# Designing a Minibinder for the Protease Prp

The target is Prp, a ribosomal processing cysteine protease from the Terrabacteria group of bacteria. Its site is mostly helical, with contributions from a strand and nearby loops.

Target sequence: MIKVFIKNNSITLKGHANFADYGKDIVCASVSSIIITSVNNMMSIDEDAVKYSDDGNTLIVEIVKEDKLVYRLFDNLKELLTDLSKDYPKNIRIESEE

The binder is an 88-residue minibinder with three helices.

Starting sequence: NLRRYLSRYLALNLDALFDYFDDGDEEERRLIRAVRAAMADYQRAVTKAKEKFEDGDDDPEDAVDKLIRGQKDLQKAIRELIRKILNQ

Predicted starting complex, target first:
């Protein structure tokens, strides 16, 4: 199960095997595609506005600059993860309220 | 360069996953092709947005709209594939 912690300016993901072990898990691959494309989108606006870190157990995406367009893309990331969790609640759980 | 590295990582992981499920029926193969097509469309939107943003385009909201649309189309294609695979 992937646990998603959402804050105003950051998202933290924790899960068994994280992104390194999703080769046979299509739902896990969908989560990875959402995160990677969202980080790529935000960095297309400003490469320095977003921090991405992954220590093998915990993945963090953090907005570090006030940019209206970057936050718009970040809101879209939140929406996509939330929508996926509603369809696959056994695989993905949102652990904090927005 | 981080963006390029992450894009390669995504492409390699999706391809490995698709190869694993390529033994499926014709509908699974069609859905996989749809995901690949949507990924290609998304990559083109990213390239175009980068050019517009770097060139000081007067409509940065449009570039963001196109990025969001491309991303949502990709996720829709992936969701259709998930639905097929998990309903088997």
């Amino acid at each position: 199960m992937i646990k998603v912690f959402i804050k105003n300016n950051s998202i933290t993901l924790k899960g068994h095997a994280n992104f390194a072990d999703y080769g046979k898990d299509i739902v896990c691959a969908s989560v990875s595609s959402i995160i990677i494309t969202s980080v790529n989108n935000m960095m297309s606006i400003d490469e320095d506005a977003v921090k991405y870190s992954d220590d093998g157990n915990t993945l963090i995406v953090e907005i570090v600059k006030e940019d209206k367009l970057v936050y718009r893309l970040f809101d879209n990331l939140k929406e996509l993860l939330t929508d996926l969790s509603k369809d696959y609640p056994k695989n993905i759980r949102i652990e904090s309220e927005e | 360069n981080l963006r390029r590295y992450l894009s390669r990582y995504l492409a390699l992981n999706l391809d490995a996953l698709f190869d694993y499920f390529d033994d499926g029926d014709e509908e699974e193969r069609r859905l996989i092709r749809a995901v690949r097509a949507a990924m290609a469309d998304y990559q083109r939107a990213v390239t175009k947005a980068k050019e517009k943003f770097e060139d000081g385009d007067d409509d940065p909201e449009d570039a963001v709209d196109k990025l969001i649309r491309g991303q949502k189309d990709l996720q829709k294609a992936i969701r259709e594939l998930i639905r097929k695979i998990l309903n088997q």

All structures and binding outcomes here are computer predictions, not measurements. Each variant is compared with the parent sequence, the best design up to that point. Mutations always refer to the binder.

## Helix 1 and the middle of helix 3

Problem: Does L10F make the binder bind the target better?

Solution: No, predicted binding stays about the same. L10, in helix 1, lies against target S33 and I36. Phenylalanine keeps both and reaches target T37, while binder I78 loses target S30. The site seems to accept a larger hydrophobic group without rewarding it, and the parent sequence stays.

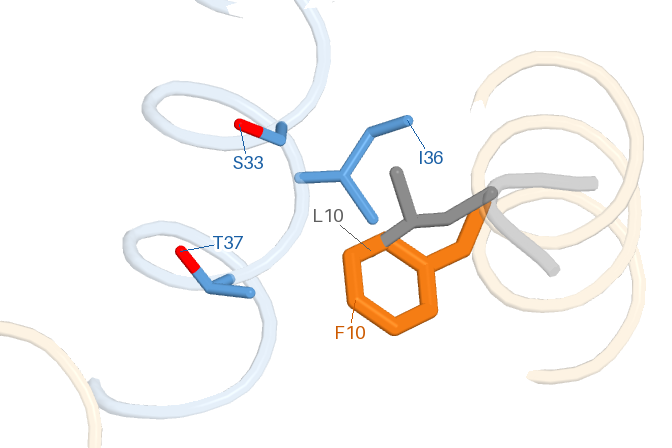
L10F beside target S33, I36 and T37, with the old side chain gray, the new one orange and target residues blue. These views use one predicted model apiece and draw its polar contacts as dashes; some don't hold up in repeat predictions, and the text doesn't count them.

Problem: Suppose L17F/Q71L is introduced. What happens to binding?

Solution: It is predicted to weaken, so neither mutation is kept. In helix 1, F17 retains leucine's contact with target I26 and adds A29. In helix 3, Q71 hydrogen-bonds to target T37, S38, N41, N76 and the I34 backbone, whereas L71 merely rests on T37. Leaving those polar groups without their partner is the likelier cause, though the mutations are not tested separately.

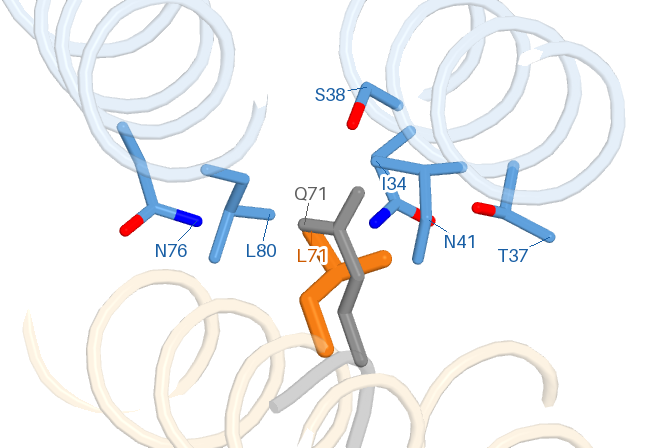
Q71L among target I34, T37, S38, N41, N76 and L80.

## The far end of helix 1

Problem: Is the Y20W variant worth pursuing?

Solution: Not for binding, which is essentially unchanged in the model. Tyrosine and tryptophan both lie against target K24, so the larger ring finds no new partner. A salt bridge appears between binder R83 and target D87, but the parent sequence stands.

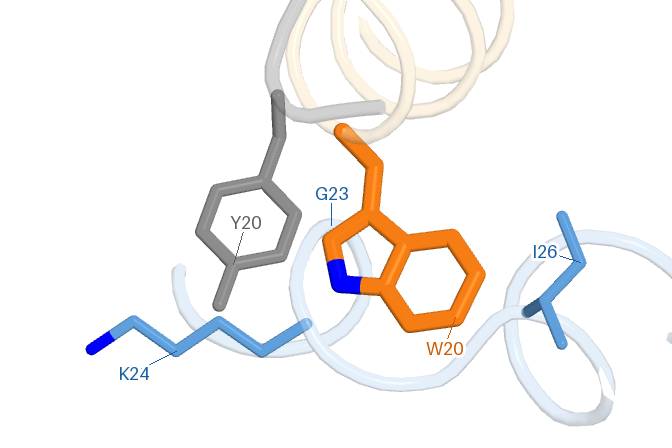
Y20W near target G23, K24 and I26.

Problem: If we make Y20L/D65Y, do we lose affinity?

Solution: No, predicted affinity holds. L20 gives up target K24 and only grazes G23. In helix 3, Y65 loses aspartate's salt bridge to target R72, although binder I68 now touches that arginine. Neither original contact appears essential, and neither mutation is adopted.

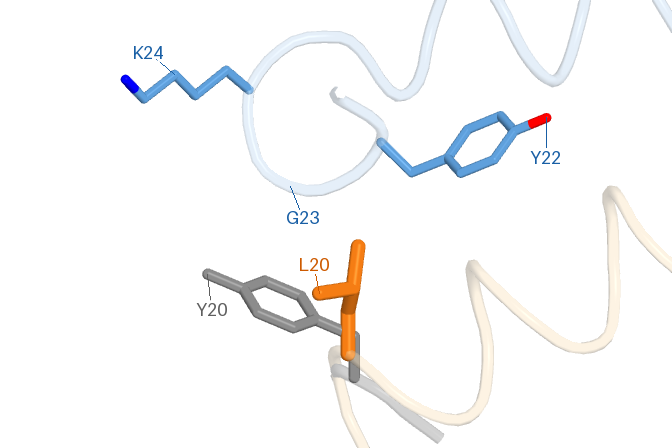
Y20L near target Y22, G23 and K24.

Problem: What does F21R do to binding?

Solution: Nothing notable; modelled binding holds steady. Position 21 sits in the loop after helix 1, and neither side chain makes lasting contact with the target. That probably explains why trading an aromatic ring for a charge matters so little. The parent sequence is unchanged.

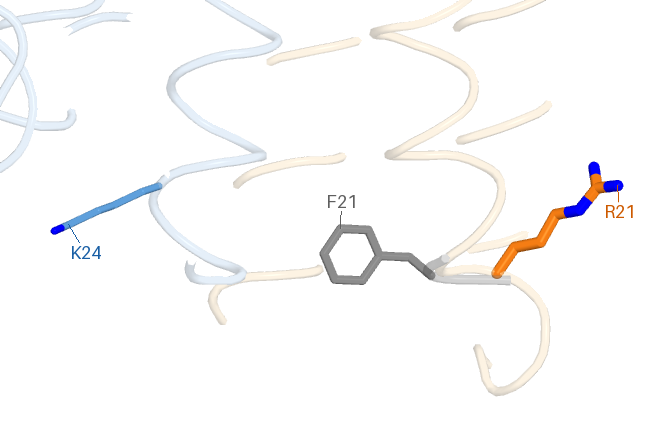
F21R with target K24.

Problem: Is binding enhanced by the N13V variant?

Solution: Yes, predicted binding is enhanced. N13, in helix 1, has no stable partner on the target, but valine nestles against target Y22 and A29. Nearby, binder L17 gains target A29 and binder Y20 gains target I26. A compact nonpolar side chain plausibly suits this ring and methyl group better than an amide that prefers water. N13V joins the parent sequence.

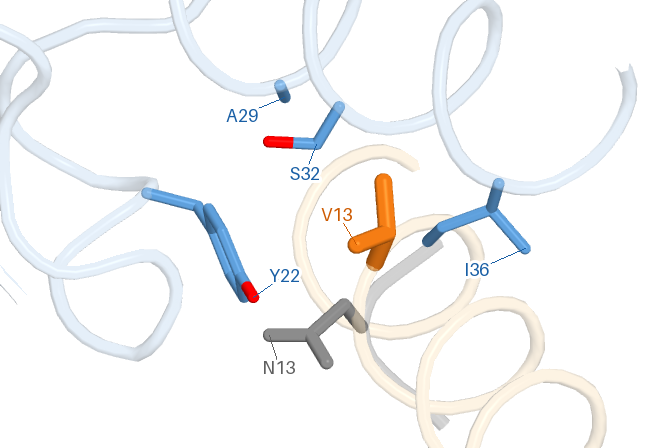
N13V among target Y22, A29, S32 and I36.

Problem: Does L17P/R79Y make the binder bind better?

Solution: No, it is predicted to bind worse and is set aside. Proline loses L17's contacts with target I26 and A29. In helix 3, Y79 trades arginine's salt bridge to target D87 for packing on I26 and Y88 and a hydrogen bond to Y88. The binder also shifts, and its L6 leaves target V39 and Y52. Proline may distort helix 1, but either mutation could be responsible.

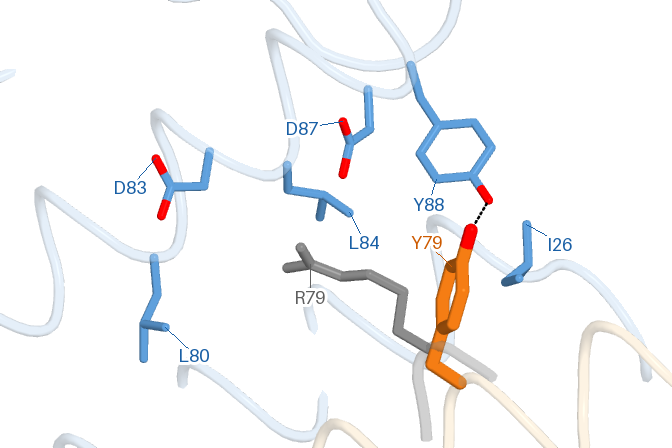
R79Y with target I26, L80, D83, L84, D87 and Y88.

## Early helix 1 and the flanks of helix 3

Problem: Suppose R8A is introduced. What happens to binding?

Solution: Probably little change, according to the model. Neither arginine nor alanine engages the target from this helix 1 position. Binder R3 gains hydrogen bonds to target N40 and S44, while binder E61 loses a salt bridge to target K68. R8 looks dispensable, but the parent sequence retains it.

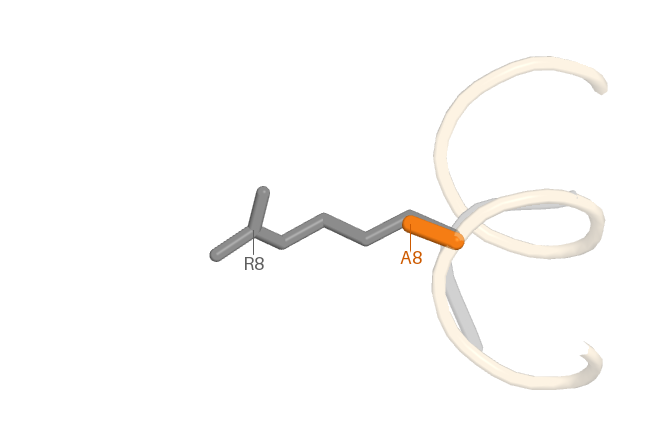
R8A, with no target residue close enough to be drawn.

Problem: Is the Y9V/K72E variant worth pursuing?

Solution: Not for binding; the prediction hardly moves, and the parent sequence stays. In helix 1, V9 touches target F19 and I36 just as tyrosine does, suggesting that a ring is unnecessary. In helix 3, reversing the charge of K72 removes its salt bridge to target E79, with no evident net cost.

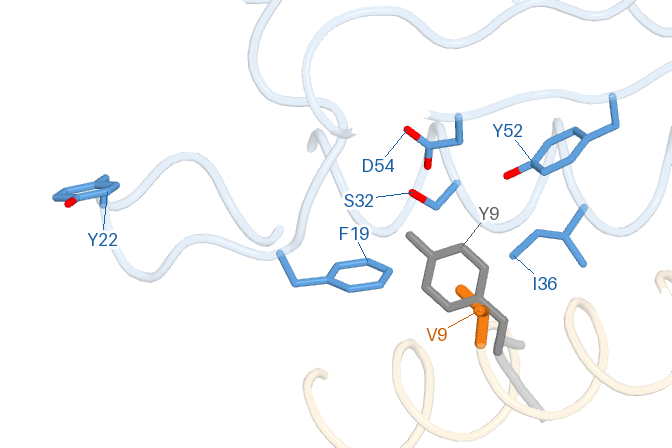
Y9V among target F19, Y22, S32, I36, Y52 and D54.

Problem: If we make R3N/R79V, do we lose affinity?

Solution: Yes, predicted affinity falls, and the variant is dropped. In the parent sequence, binder R3 in helix 1 pairs with target E47, and binder R79 with target D87. N3 instead touches target M43 and hydrogen-bonds to its backbone, while V79 only brushes target L84, D87 and Y88. Binder L2 and L6 also lose target Y52. Removing two salt bridges is a plausible cause, though their shares are unknown.

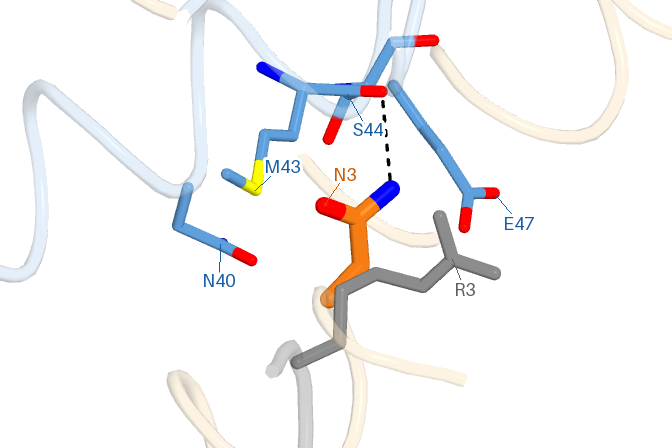
R3N near target N40, M43, S44 and E47.

Problem: What does D19N/I78V do to binding?

Solution: It weakens predicted binding, so the parent sequence stays. Binder position 19, in helix 1, has no steady partner either way. In helix 3, I78 just grazes target S33, and V78 just grazes S30. Binder Y20 loses target I26, and binder Q75 loses a hydrogen bond to the target S33 backbone. The mutated residues' own contacts do not explain the decline.

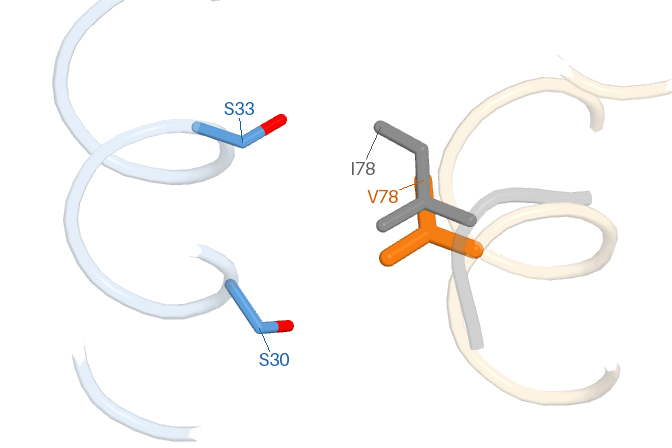
I78V beside target S30 and S33.

Problem: Is binding enhanced by the I68V/R79K variant?

Solution: No, modelled binding is diminished, and neither helix 3 mutation is kept. I68 sits against target L73 and N76, which valine, one carbon smaller, scarcely reaches. K79 preserves the salt bridge to target D87. Looser packing at position 68 is a reasonable suspect, but lysine may also be an imperfect substitute for arginine.

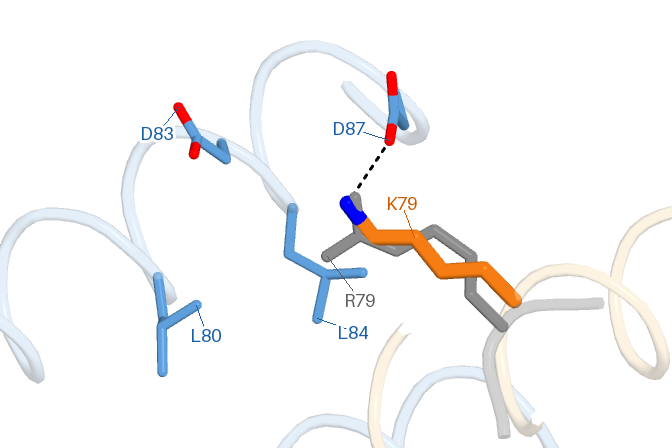
R79K near target L80, D83, L84 and D87.

Problem: Does Y5N/L67M make the binder bind better?

Solution: No, computed binding stays about the same. Position 5, in helix 1, makes no lasting contact before or after. In helix 3, M67 keeps leucine's contact with target N41 but exchanges L73 for S44 and I45. The flexible methionine seems to find comparable packing, and the parent sequence stands.

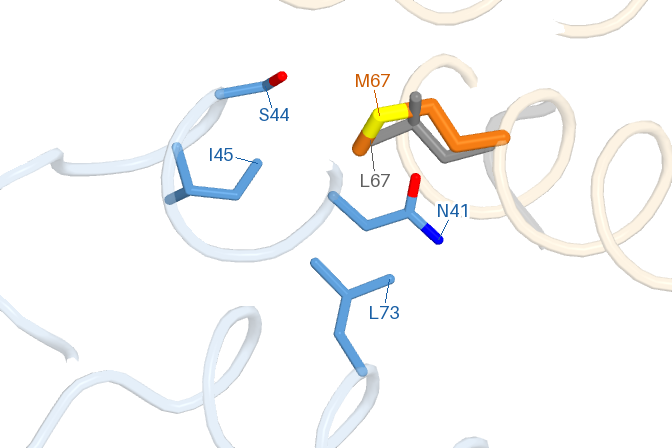
L67M among target N41, S44, I45 and L73.

Problem: Suppose R3V/K50F is introduced. What happens to binding?

Solution: It is expected to weaken, so the variant is not adopted. V3 lies on target M43 but cannot replace arginine's salt bridge to target E47. In helix 2, K50 rests on target S44, which F50 hardly touches. Both variants that replace R3 fare worse, hinting that its charge helps, though each carries a second mutation.

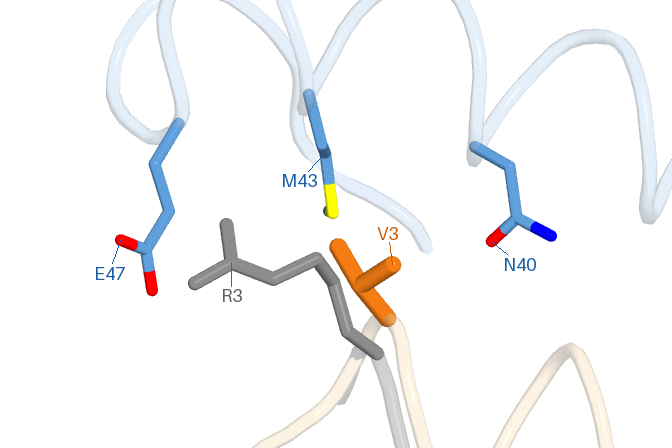
R3V near target N40, M43 and E47.

## Around target I36 and T37

Problem: Is the L6I variant worth pursuing?

Solution: No, it is predicted to bind worse, and leucine stays. L6, in helix 1, fits against target I36, V39 and Y52. Isoleucine keeps I36 and touches N40 but loses the other two, while binder L10 loses target S33. The side chains are isomers, so shape is the likely issue: branching next to the backbone seems to limit reach into this hydrophobic patch.

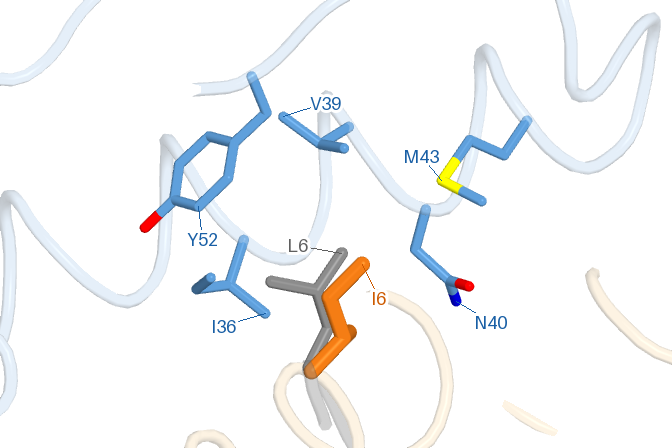
L6I among target I36, V39, N40, M43 and Y52.

Problem: If we make Y9L/Q71D, do we lose affinity?

Solution: No, predicted affinity rises. L9 keeps target F19 and I36 and adds Y22, which binder V13 also touches. D71 retains hydrogen bonds to target T37, N41 and N76 but gives up S38 and the packing on T37 and L80. Binder Q75 picks up both of the latter residues. Broader hydrophobic packing with a preserved polar core could explain the gain, though neither mutation can be credited alone. Both join the parent sequence.

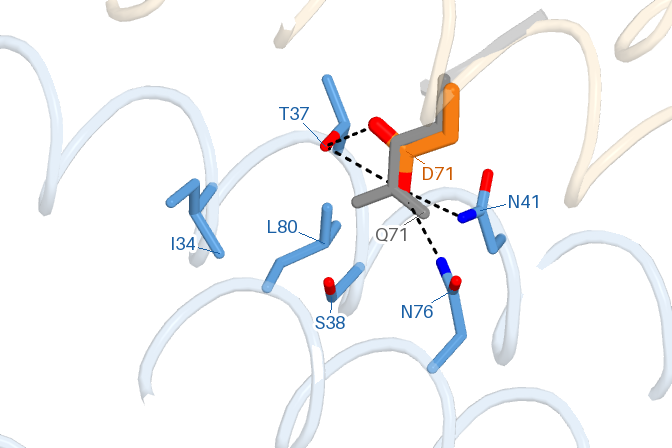
Q71D among target I34, T37, S38, N41, N76 and L80.

Problem: What does L10S/L86V do to binding?

Solution: It weakens predicted binding sharply, and the variant is discarded. Serine loses L10's contacts with target S33 and I36, and binder L6 also leaves I36. At the end of helix 3, V86 keeps leucine's contact with target Y88 but loses I26. Since position 10 tolerates phenylalanine, a small polar residue may leave a costly gap there, although L86V may contribute too.

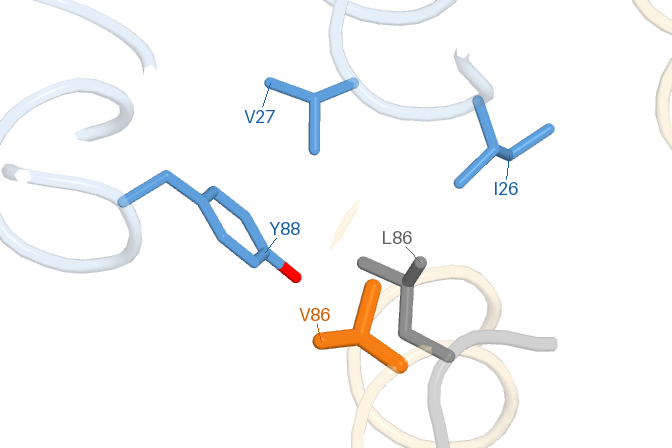
L86V near target I26, V27 and Y88.

## What the target wants from a binder

The best design carries Y9L/N13V/Q71D. It is predicted to bind far better than the starting sequence, and its interface is modelled with confidence.

Final sequence: NLRRYLSRLLALVLDALFDYFDDGDEEERRLIRAVRAAMADYQRAVTKAKEKFEDGDDDPEDAVDKLIRGDKDLQKAIRELIRKILNQ

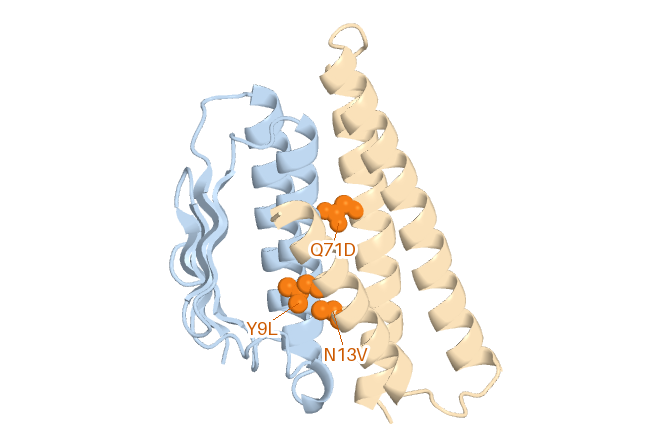
The final complex, with the target pale blue, the binder pale orange and side chains that differ from the start as orange spheres.

The predictions favor a hydrophobic face on helix 1, where binder L6, L9, L10, V13 and L17 cover target F19, Y22, I26, A29, I36, V39 and Y52. Single mutations give the clearest evidence: valine beats asparagine at position 13, leucine beats isoleucine at 6, and leucine or phenylalanine serves at 10.

On helix 3, the evidence comes from paired mutations and is less certain. The predictions favor a hydrogen-bonding side chain at binder position 71, facing target T37, N41 and N76, with I68 against target L73 and L86 against target I26 and Y88. They also favor keeping binder R3 and R79, which pair with target E47 and D87. Binder positions 5, 8, 20, 21, 65, 67 and 72 tolerate the replacements tried.

The modelled results argue against proline within helix 1, a nonpolar residue at position 71, and smaller side chains at the packing positions 10, 68 and 86.